# Stepwise design of a minibinder against CcmA

The target was the cell shape determination protein CcmA from Pseudomonadota.

Target sequence: MGEFATVIGPEAVFTGAFQGKDNYVVHGRVEGRCDLDGTLFLGERGRWEGDITAANVVIAGEVRGDVTAREKLELAASARIRGNIKSPVIAMAEGAALDGKVDMAQAPQLTRFSEKREPQGNSD

Starting minibinder: SLNRFEKIIKELEERLKKGEKKLEIRLVFKGEKGKSELIFDVDPKSFKEKYSSAEAYMEKAASILSPEVLASIIDMSIEELN

A model of the two together, with the target as the first chain:
């Protein structure tokens, strides 16, 4: 049990796209995709159809679609995934099932962009 | 079962016989820009209820890796957790 920004209960059915910086705890059914700067937690009763992208992803329920975690993906023993998973760190508890392939992403080297000098036109 | 996994399977079997401490099986993969890790958690106390052998477990665990990903493995290890 913990503190959460948004909780989707077990009787809820949502269709759409989710994005933002909040954390989500999902115990119901979602058909759609997400792209979060936070954590997505899919509980044992949760069912997700579509693609998941987040900074951190914890799966205890069922996913049909691809899962990308930019930092860490954790699969609980009850997790069932039909699709591909991608993350630089993947932890799988014994009992977790994956019908798909693992893509072991490397942590990107983050380099701050330097601004170019001002655009300018001298001649035309 | 893959030959490259024989050593880790034997080590896992030995640790399952003696240990009650939880285990981490860590695979390290090399890519162009760095390394990545796949970690399998194993609890010896509940293992025999779910799997018939270390070999059976590792075959299932490795089955999710494509040939290309398997070829990129550069380290395999088991550690006990406190």
């Amino acid at each position: 049990m913990g503190e959460f920004a948004t909780v989707i209960g077990p009787e809820a059915v949502f269709t759409g796209a989710f994005q933002g910086k909040d954390n989500y705890v999902v115990h119901g059914r979602v058909e759609g995709r997400c792209d979060l700067d936070g954590t997505l937690f899919l509980g044992e009763r949760g069912r997700w159809e579509g693609d998941i992208t987040a900074a951190n992803v914890v799966i205890a329920g069922e996913v049909r679609g691809d899962v990308t975690a930019r930092e860490k993906l954790e699969l609980a023993a009850s997790a069932r995934i039909r699709g591909n998973i991608k993350s630089p760190v993947i932890a799988m508890a014994e009992g977790a099932a994956l019908d798909g392939k693992v893509d072991m992403a490397q942590a990107p080297q983050l380099t701050r962009f330097s601004e170019k000098r001002e655009p300018q036109g001298n001649s035309d | 079962s893959l030959n490259r996994f024989e050593k880790i399977i034997k080590e896992l079997e030995e640790r399952l016989k003696k240990g009650e401490k939880k285990l981490e099986i860590r695979l390290v993969f090399k890519g162009e820009k760095g390394k990545s890790e796949l970690i399998f958690d194993v609890d010896p106390k509940s293992f025999k209820e779910k799997y018939s052998s270390a070999e059976a477990y590792m075959e299932k665990a490795a089955s999710i890796l494509s040939p290309e990903v398997l070829a990129s493995i550069i380290d395999m290890s088991i550690e006990e957790l406190n």

Everything said here about structures and binding comes from computational prediction rather than measurement.

## 1. Ile64Asn and Leu65Phe

These replacements, in the binder's third helix and the following loop, came out behind the starting sequence in the prediction. Neither version could be placed reliably on the target, so contacts could not explain the difference. The starting sequence remained the working design.

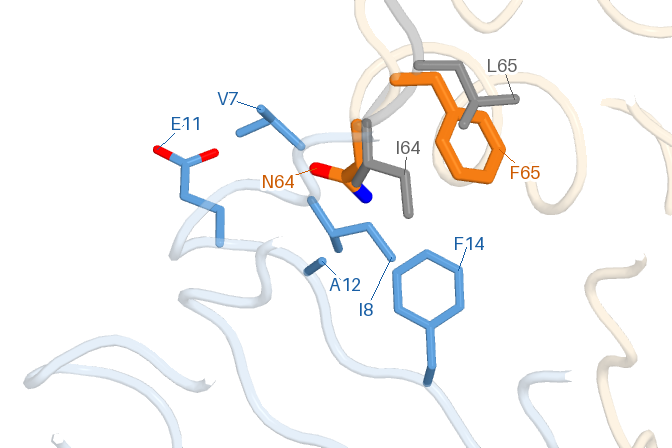
Ile64Asn and Leu65Phe, overlaid in the new pose near target Val7, Ile8, Glu11, Ala12 and Phe14, with old side chains gray, new ones orange and target residues blue. These views use one predicted model apiece and draw its polar contacts as dashes; the text counts only contacts that most of the models share.

## 2. Glu37Gln, Phe40Leu and Ile64Phe

Together these were predicted to improve binding, and they were carried forward. A defined complex appeared. In the binder's second strand, Gln37 formed backbone hydrogen bonds with target Pro88 and Ile90, while Leu40 grazed target Met92. From the third helix, Phe64 rested against target Met92, Leu98 and Val102 and hydrogen-bonded to Val102 backbone to backbone. An aromatic ring plausibly suited that hydrophobic patch, although no single replacement could be credited.

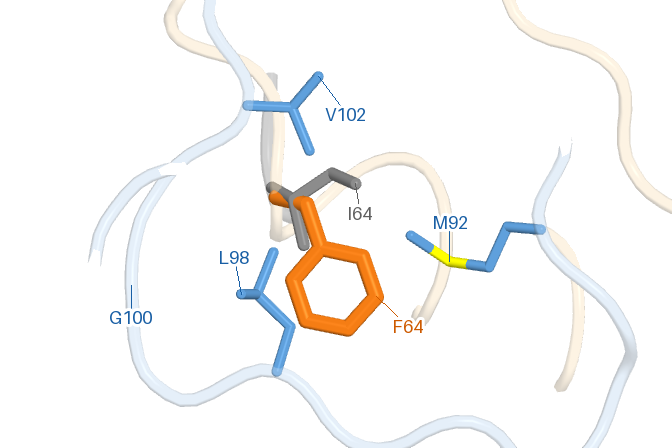
Ile64Phe, overlaid in the new pose beside target Met92, Leu98, Gly100 and Val102.

## 3. Gln37Glu, Ile39Pro and Phe64Ser

This set was computed to be strongly unfavorable and was dropped. The binder no longer had a dependable placement. Its Ile39 had paired with the backbone of target Ile90 and Met92, and proline lacks the amide hydrogen needed for such pairing. Serine also removed the ring from the hydrophobic patch, and Glu37 restored a charge to the strand. Any of these could have contributed.

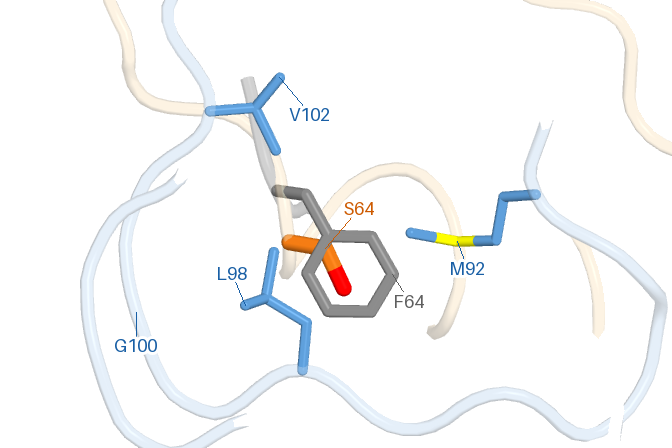
Phe64Ser beside target Met92, Leu98, Gly100 and Val102.

## 4. Lys33Glu

Reversing this charge in a binder loop left predicted binding about the same, and it was not adopted. Lys33 had made a backbone hydrogen bond to target Gln106, whereas Glu33 only brushed Gln106, Ala107 and Pro108. The charge here seemed to matter little.

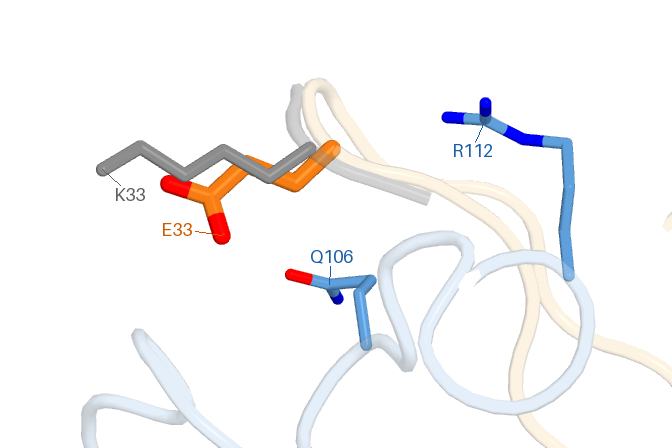
Lys33Glu with target Gln106 and Arg112.

## 5. Leu38Gln and Ile39Val

These second-strand replacements were predicted to destabilize the complex severely and were discarded. Binder Leu38 had lain against target Ile90 and Met104, and Ile39 against Ala91, but the variant had no reliable binding position. A polar glutamine probably fitted poorly against hydrophobic partners, though the shortening to Val39 could have shared the blame.

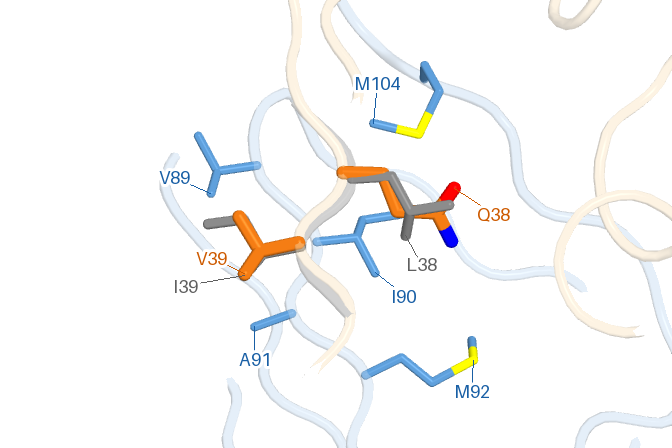
Leu38Gln and Ile39Val, placed on the earlier pose beside target Val89, Ile90, Ala91, Met92 and Met104.

## 6. Lys33Glu and Val69Asn

The pair came out ahead in the prediction and joined the working design. In the binder's fourth helix, Val69 had simply leaned on target Met104. Asn69 kept that contact and added a hydrogen bond to the Met104 backbone, and binder Leu65 now reached Met104 too. Glu33 lay against target Gln106 and kept the backbone hydrogen bond to it. Since Lys33Glu alone had been neutral, the asparagine was the likelier source of the gain.

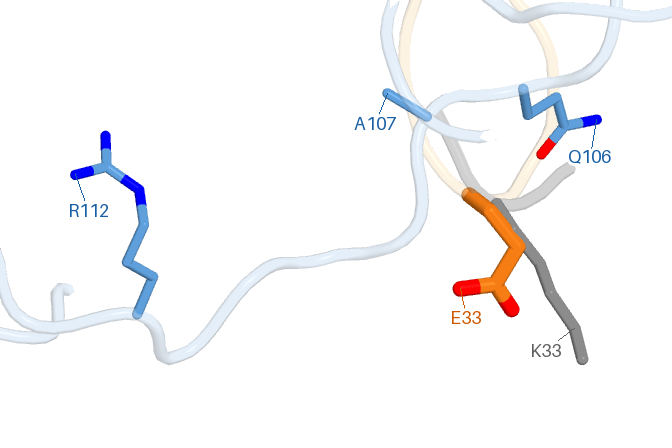
Lys33Glu with target Gln106, Ala107 and Arg112.

## 7. Val42Ile

This replacement in the second strand was computed to be favorable and was kept. Both side chains made only glancing contact with target Glu94, but binder Tyr57 newly settled against that residue. The extra methylene may have acted indirectly, by adjusting how the binder's third helix sat.

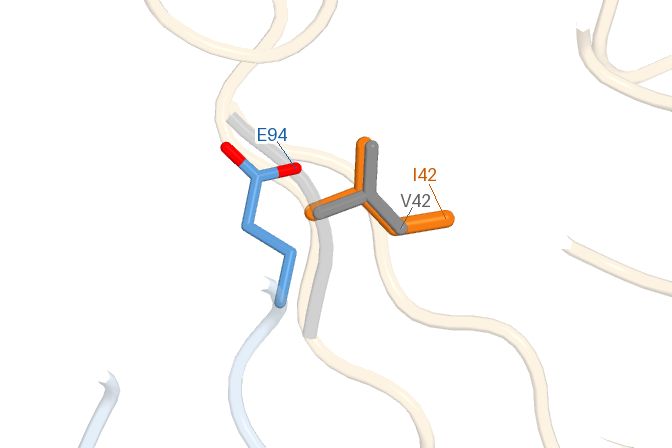
Val42Ile near target Glu94.

## 8. Glu33Gln

Neutralizing this loop residue made no real difference in the prediction, so Glu33 stayed. Gln33 kept both the backbone hydrogen bond and the packing with target Gln106. Positive, negative and neutral side chains had now behaved much alike, as expected where the main chain supplies the bond.

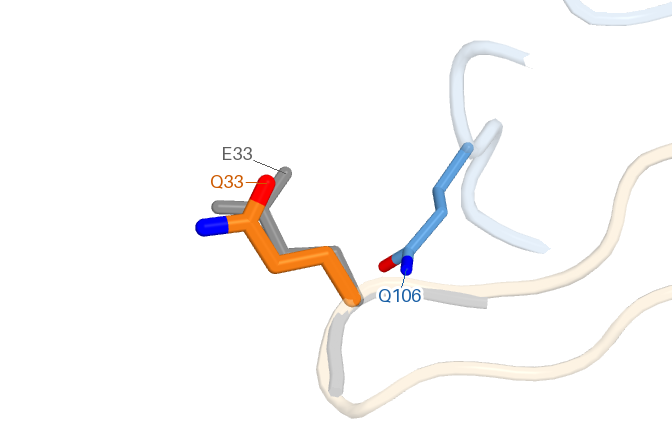
Glu33Gln beside target Gln106.

## 9. Asn69Ile

Isoleucine here was predicted to impair binding greatly, and Asn69 was retained. Ile69 touched target Asp103 and Met104 but could not hydrogen-bond to the Met104 backbone. Binder Glu32 and Glu33 also lost their backbone bonds to target Gln106, and Lys35 its pairing with Ala107. With both valine and isoleucine faring worse, the asparagine's amide appeared to hold this stretch of the target in position.

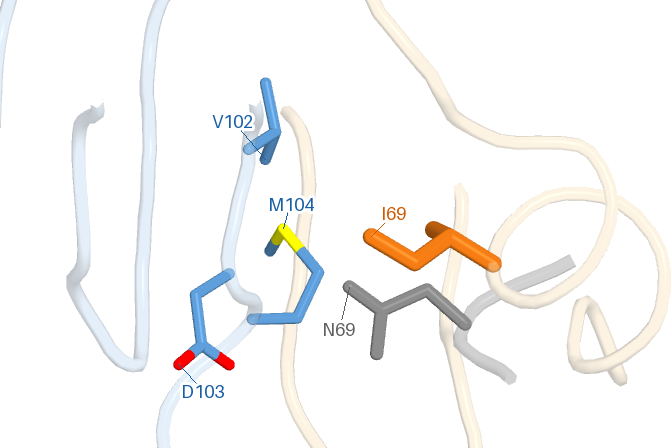
Asn69Ile beside target Val102, Asp103 and Met104.

## 10. Leu40Val, Phe47His and Lys50Trp

The combination came out far behind in the prediction and was set aside. In the binder's second helix, Lys50 had formed a salt bridge with target Glu94, hydrogen-bonded to its backbone and rested on Glu94 and Gly95. Phe47 had lightly touched Glu94. Neither Trp50 nor His47 held any lasting target contact, although Val40 sat more firmly on target Met92. Losing the positive charge was a plausible cause, but it was not tested alone.

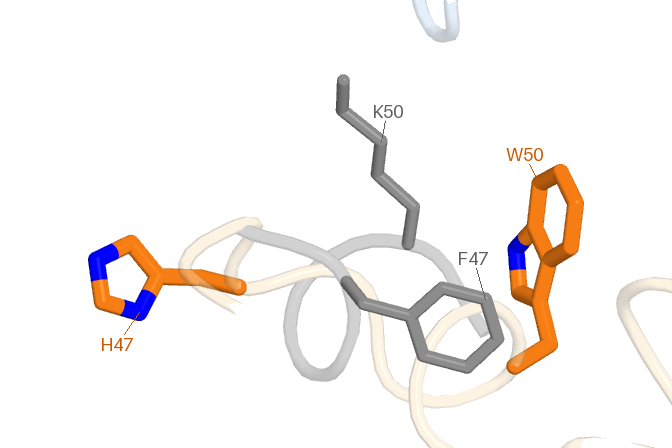
Lys50Trp and Phe47His, overlaid in the new pose, with no target residue near enough to draw.

## 11. Ala61Ile

This third-helix replacement was predicted to stabilize the complex substantially and was carried forward. Ala61 had made no persistent target contact, and Ile61 only just reached target Met92. Meanwhile, binder Glu32 lost its backbone bond to target Gln106, and Leu65 left Met104. These contacts did not explain so large a gain. The bigger side chain may have filled space between the helix and the binder's sheet.

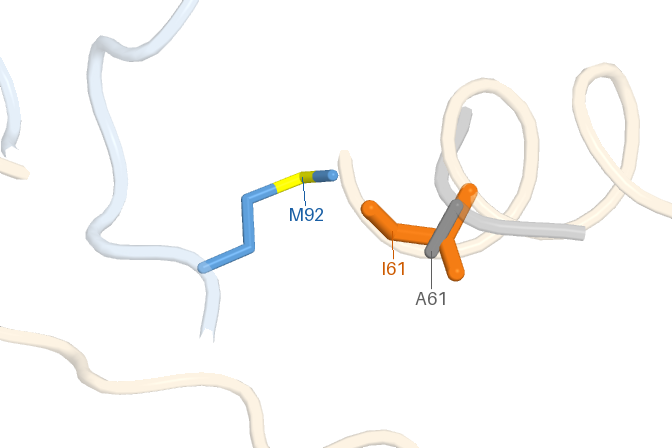
Ala61Ile near target Met92.

## 12. Tyr51Phe

Removing this hydroxyl from a binder loop was computed to be neutral, and Tyr51 stayed. Either ring lay against target Glu94, which suggested that the ring supplied the contact.

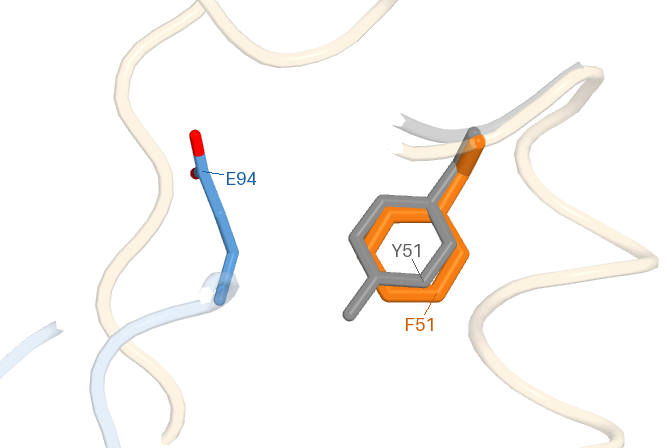
Tyr51Phe, overlaid in the new pose beside target Glu94.

## 13. Asp43Ile

Predicted binding held level with this replacement, which was not kept. Both residues, in the loop after the binder's second strand, hydrogen-bonded to target Glu94 through their backbone, a bond that needs no particular side chain.

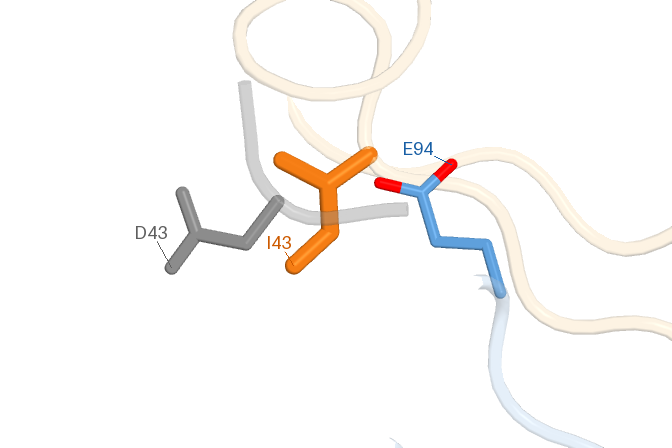
Asp43Ile beside target Glu94.

## 14. Leu38Ile

This swap of isomers was computed to be highly unfavorable, so Leu38 remained. Leucine had touched both target Ile90 and Met104, whereas Ile38 reached only Met104. New packing of binder Gln37 on target Val89 and Leu40 on Met92 did not compensate. Isoleucine branches closer to the backbone, so the site seemed to need leucine's shape as well as its hydrophobicity, consistent with step 5.

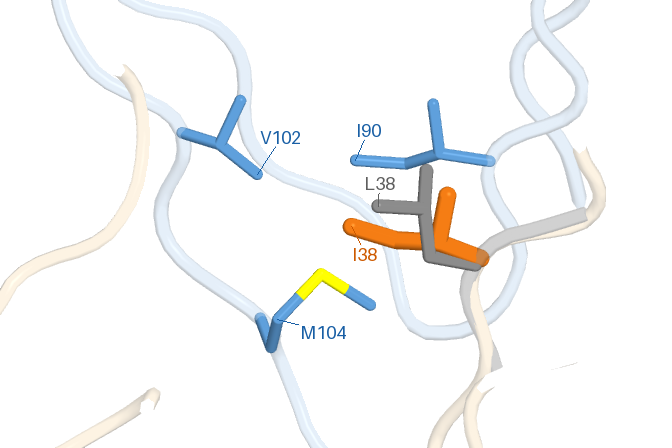
Leu38Ile, overlaid in the new pose among target Ile90, Val102 and Met104.

## 15. Asp41Leu and Lys50Arg

These replacements were predicted to improve binding and entered the working design. In the second strand, Leu41 preserved the backbone pairing with target Met92 and Glu94 and added a hydrophobic contact with Ala93. Lys50 had by now been touching only target Gly95, and Arg50 kept that contact while restoring the salt bridge to Glu94. Both changes made chemical sense, but their contributions could not be separated.

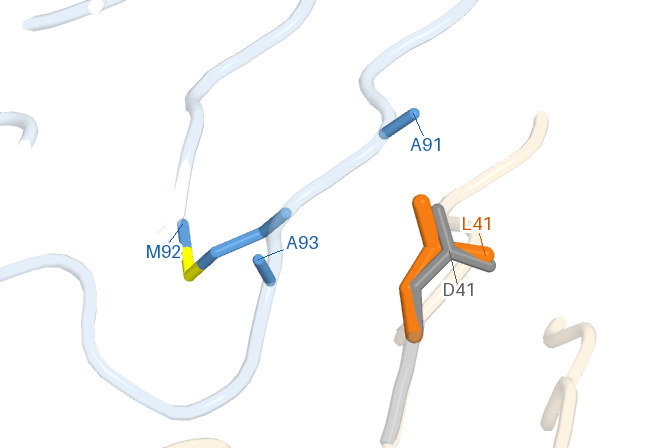
Asp41Leu, overlaid in the new pose beside target Ala91, Met92 and Ala93.

## 16. Gly34Pro and Asp43Tyr

The pair came out even in the prediction and was not adopted. At the start of the second strand, Pro34 traded glycine's backbone bond to target Gln106 for packing against Ala107. Tyr43 lost the backbone bond to target Glu94 and only skimmed Ala93 and Glu94.

Binder Glu32 and Ser36 gained hydrogen bonds to target Gln109 and the Ala105 backbone, respectively. Binder Glu33, Lys35 and Tyr51 lost their respective contacts with target Gln106, Ala107 and Glu94. Gains and losses apparently balanced.

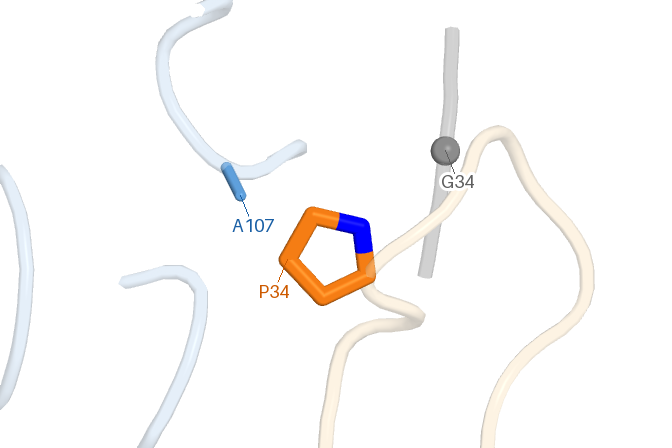
Gly34Pro beside target Ala107.

## 17. Tyr51Phe

In the updated working design, this replacement again left predicted binding essentially unchanged, and tyrosine was retained. Binder Tyr51 had since acquired a hydrogen bond to the backbone of target Glu94. Phe51 lost it but kept the ring contact, so the bond seemed to contribute little.

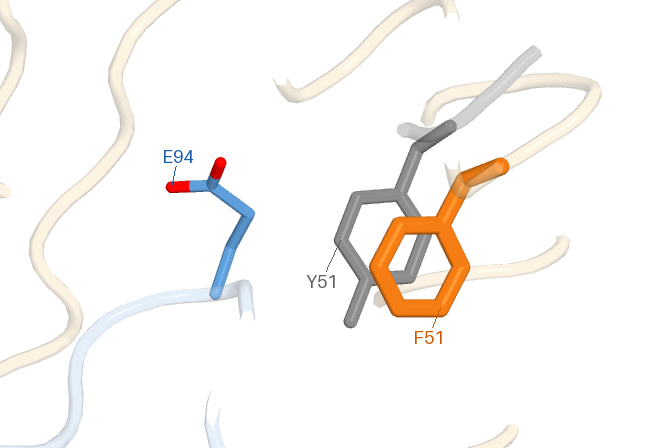
Tyr51Phe beside target Glu94.

## 18. Glu55Lys

This charge reversal in the third helix was computed to have no appreciable effect and was left out. Neither side chain engaged the target steadily. Binder Gly34 lost its backbone bond to target Gln106 without evident cost.

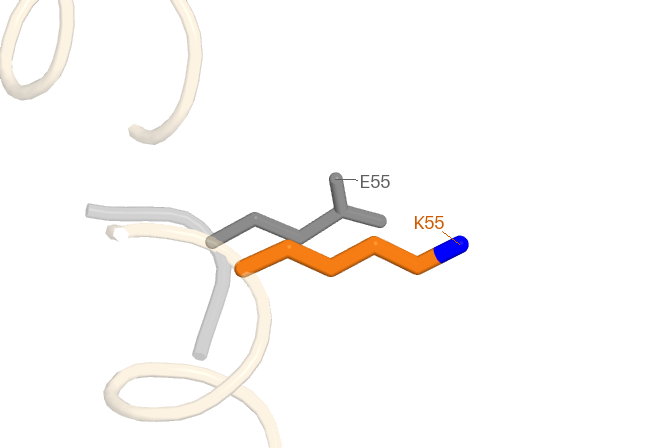
Glu55Lys, with no target residue close enough to appear.

## The final design

The best design came from step 15. It carried Lys33Glu, Glu37Gln, Phe40Leu, Asp41Leu, Val42Ile, Lys50Arg, Ala61Ile, Ile64Phe and Val69Asn. It came out far ahead of the starting sequence in the prediction, with a confidently modelled interface.

Final sequence: SLNRFEKIIKELEERLKKGEKKLEIRLVFKGEEGKSQLILLIDPKSFKERYSSAEAYMEKIASFLSPENLASIIDMSIEELN

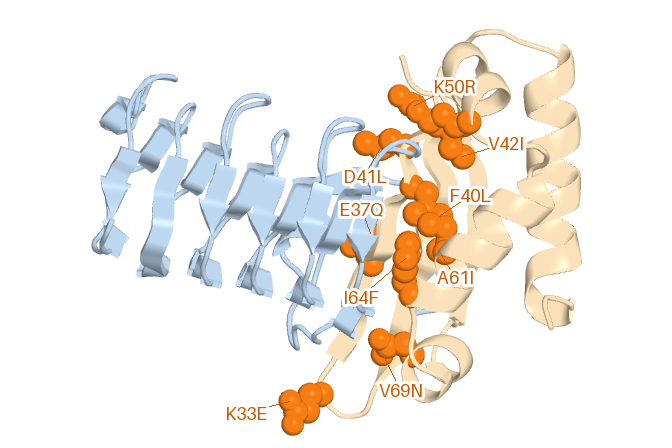
The whole final complex, with the target pale blue, the binder pale orange and side chains that differ from the start as orange spheres.

## What the predictions favored against CcmA

The predictions favored a binder strand paired with the target's Pro88 to Glu94 segment. Binder Gln37, Ile39 and Leu41 supplied the backbone bonds, with Ile39 and Leu41 also covering target Ala91 and Ala93.

Hydrophobic side chains of the right shape lay alongside: binder Leu38 against target Ile90 and Met104, Phe64 against Leu98 and Val102, and isoleucine rather than alanine at position 61. At position 69, the predictions preferred an asparagine able to bond to the target's Met104 backbone. Around target Glu94, the favored design placed a positive residue at binder position 50 and aromatic rings at 47, 51 and 57.

The clearest replacements to avoid were Leu38Ile and Asn69Ile. Proline at 39, glutamine at 38, a small polar residue at 64 and tryptophan at 50 also looked risky, though each was tested only in combination. Binder positions 33, 43 and 55 tolerated the replacements tried, and the Tyr51 hydroxyl appeared dispensable.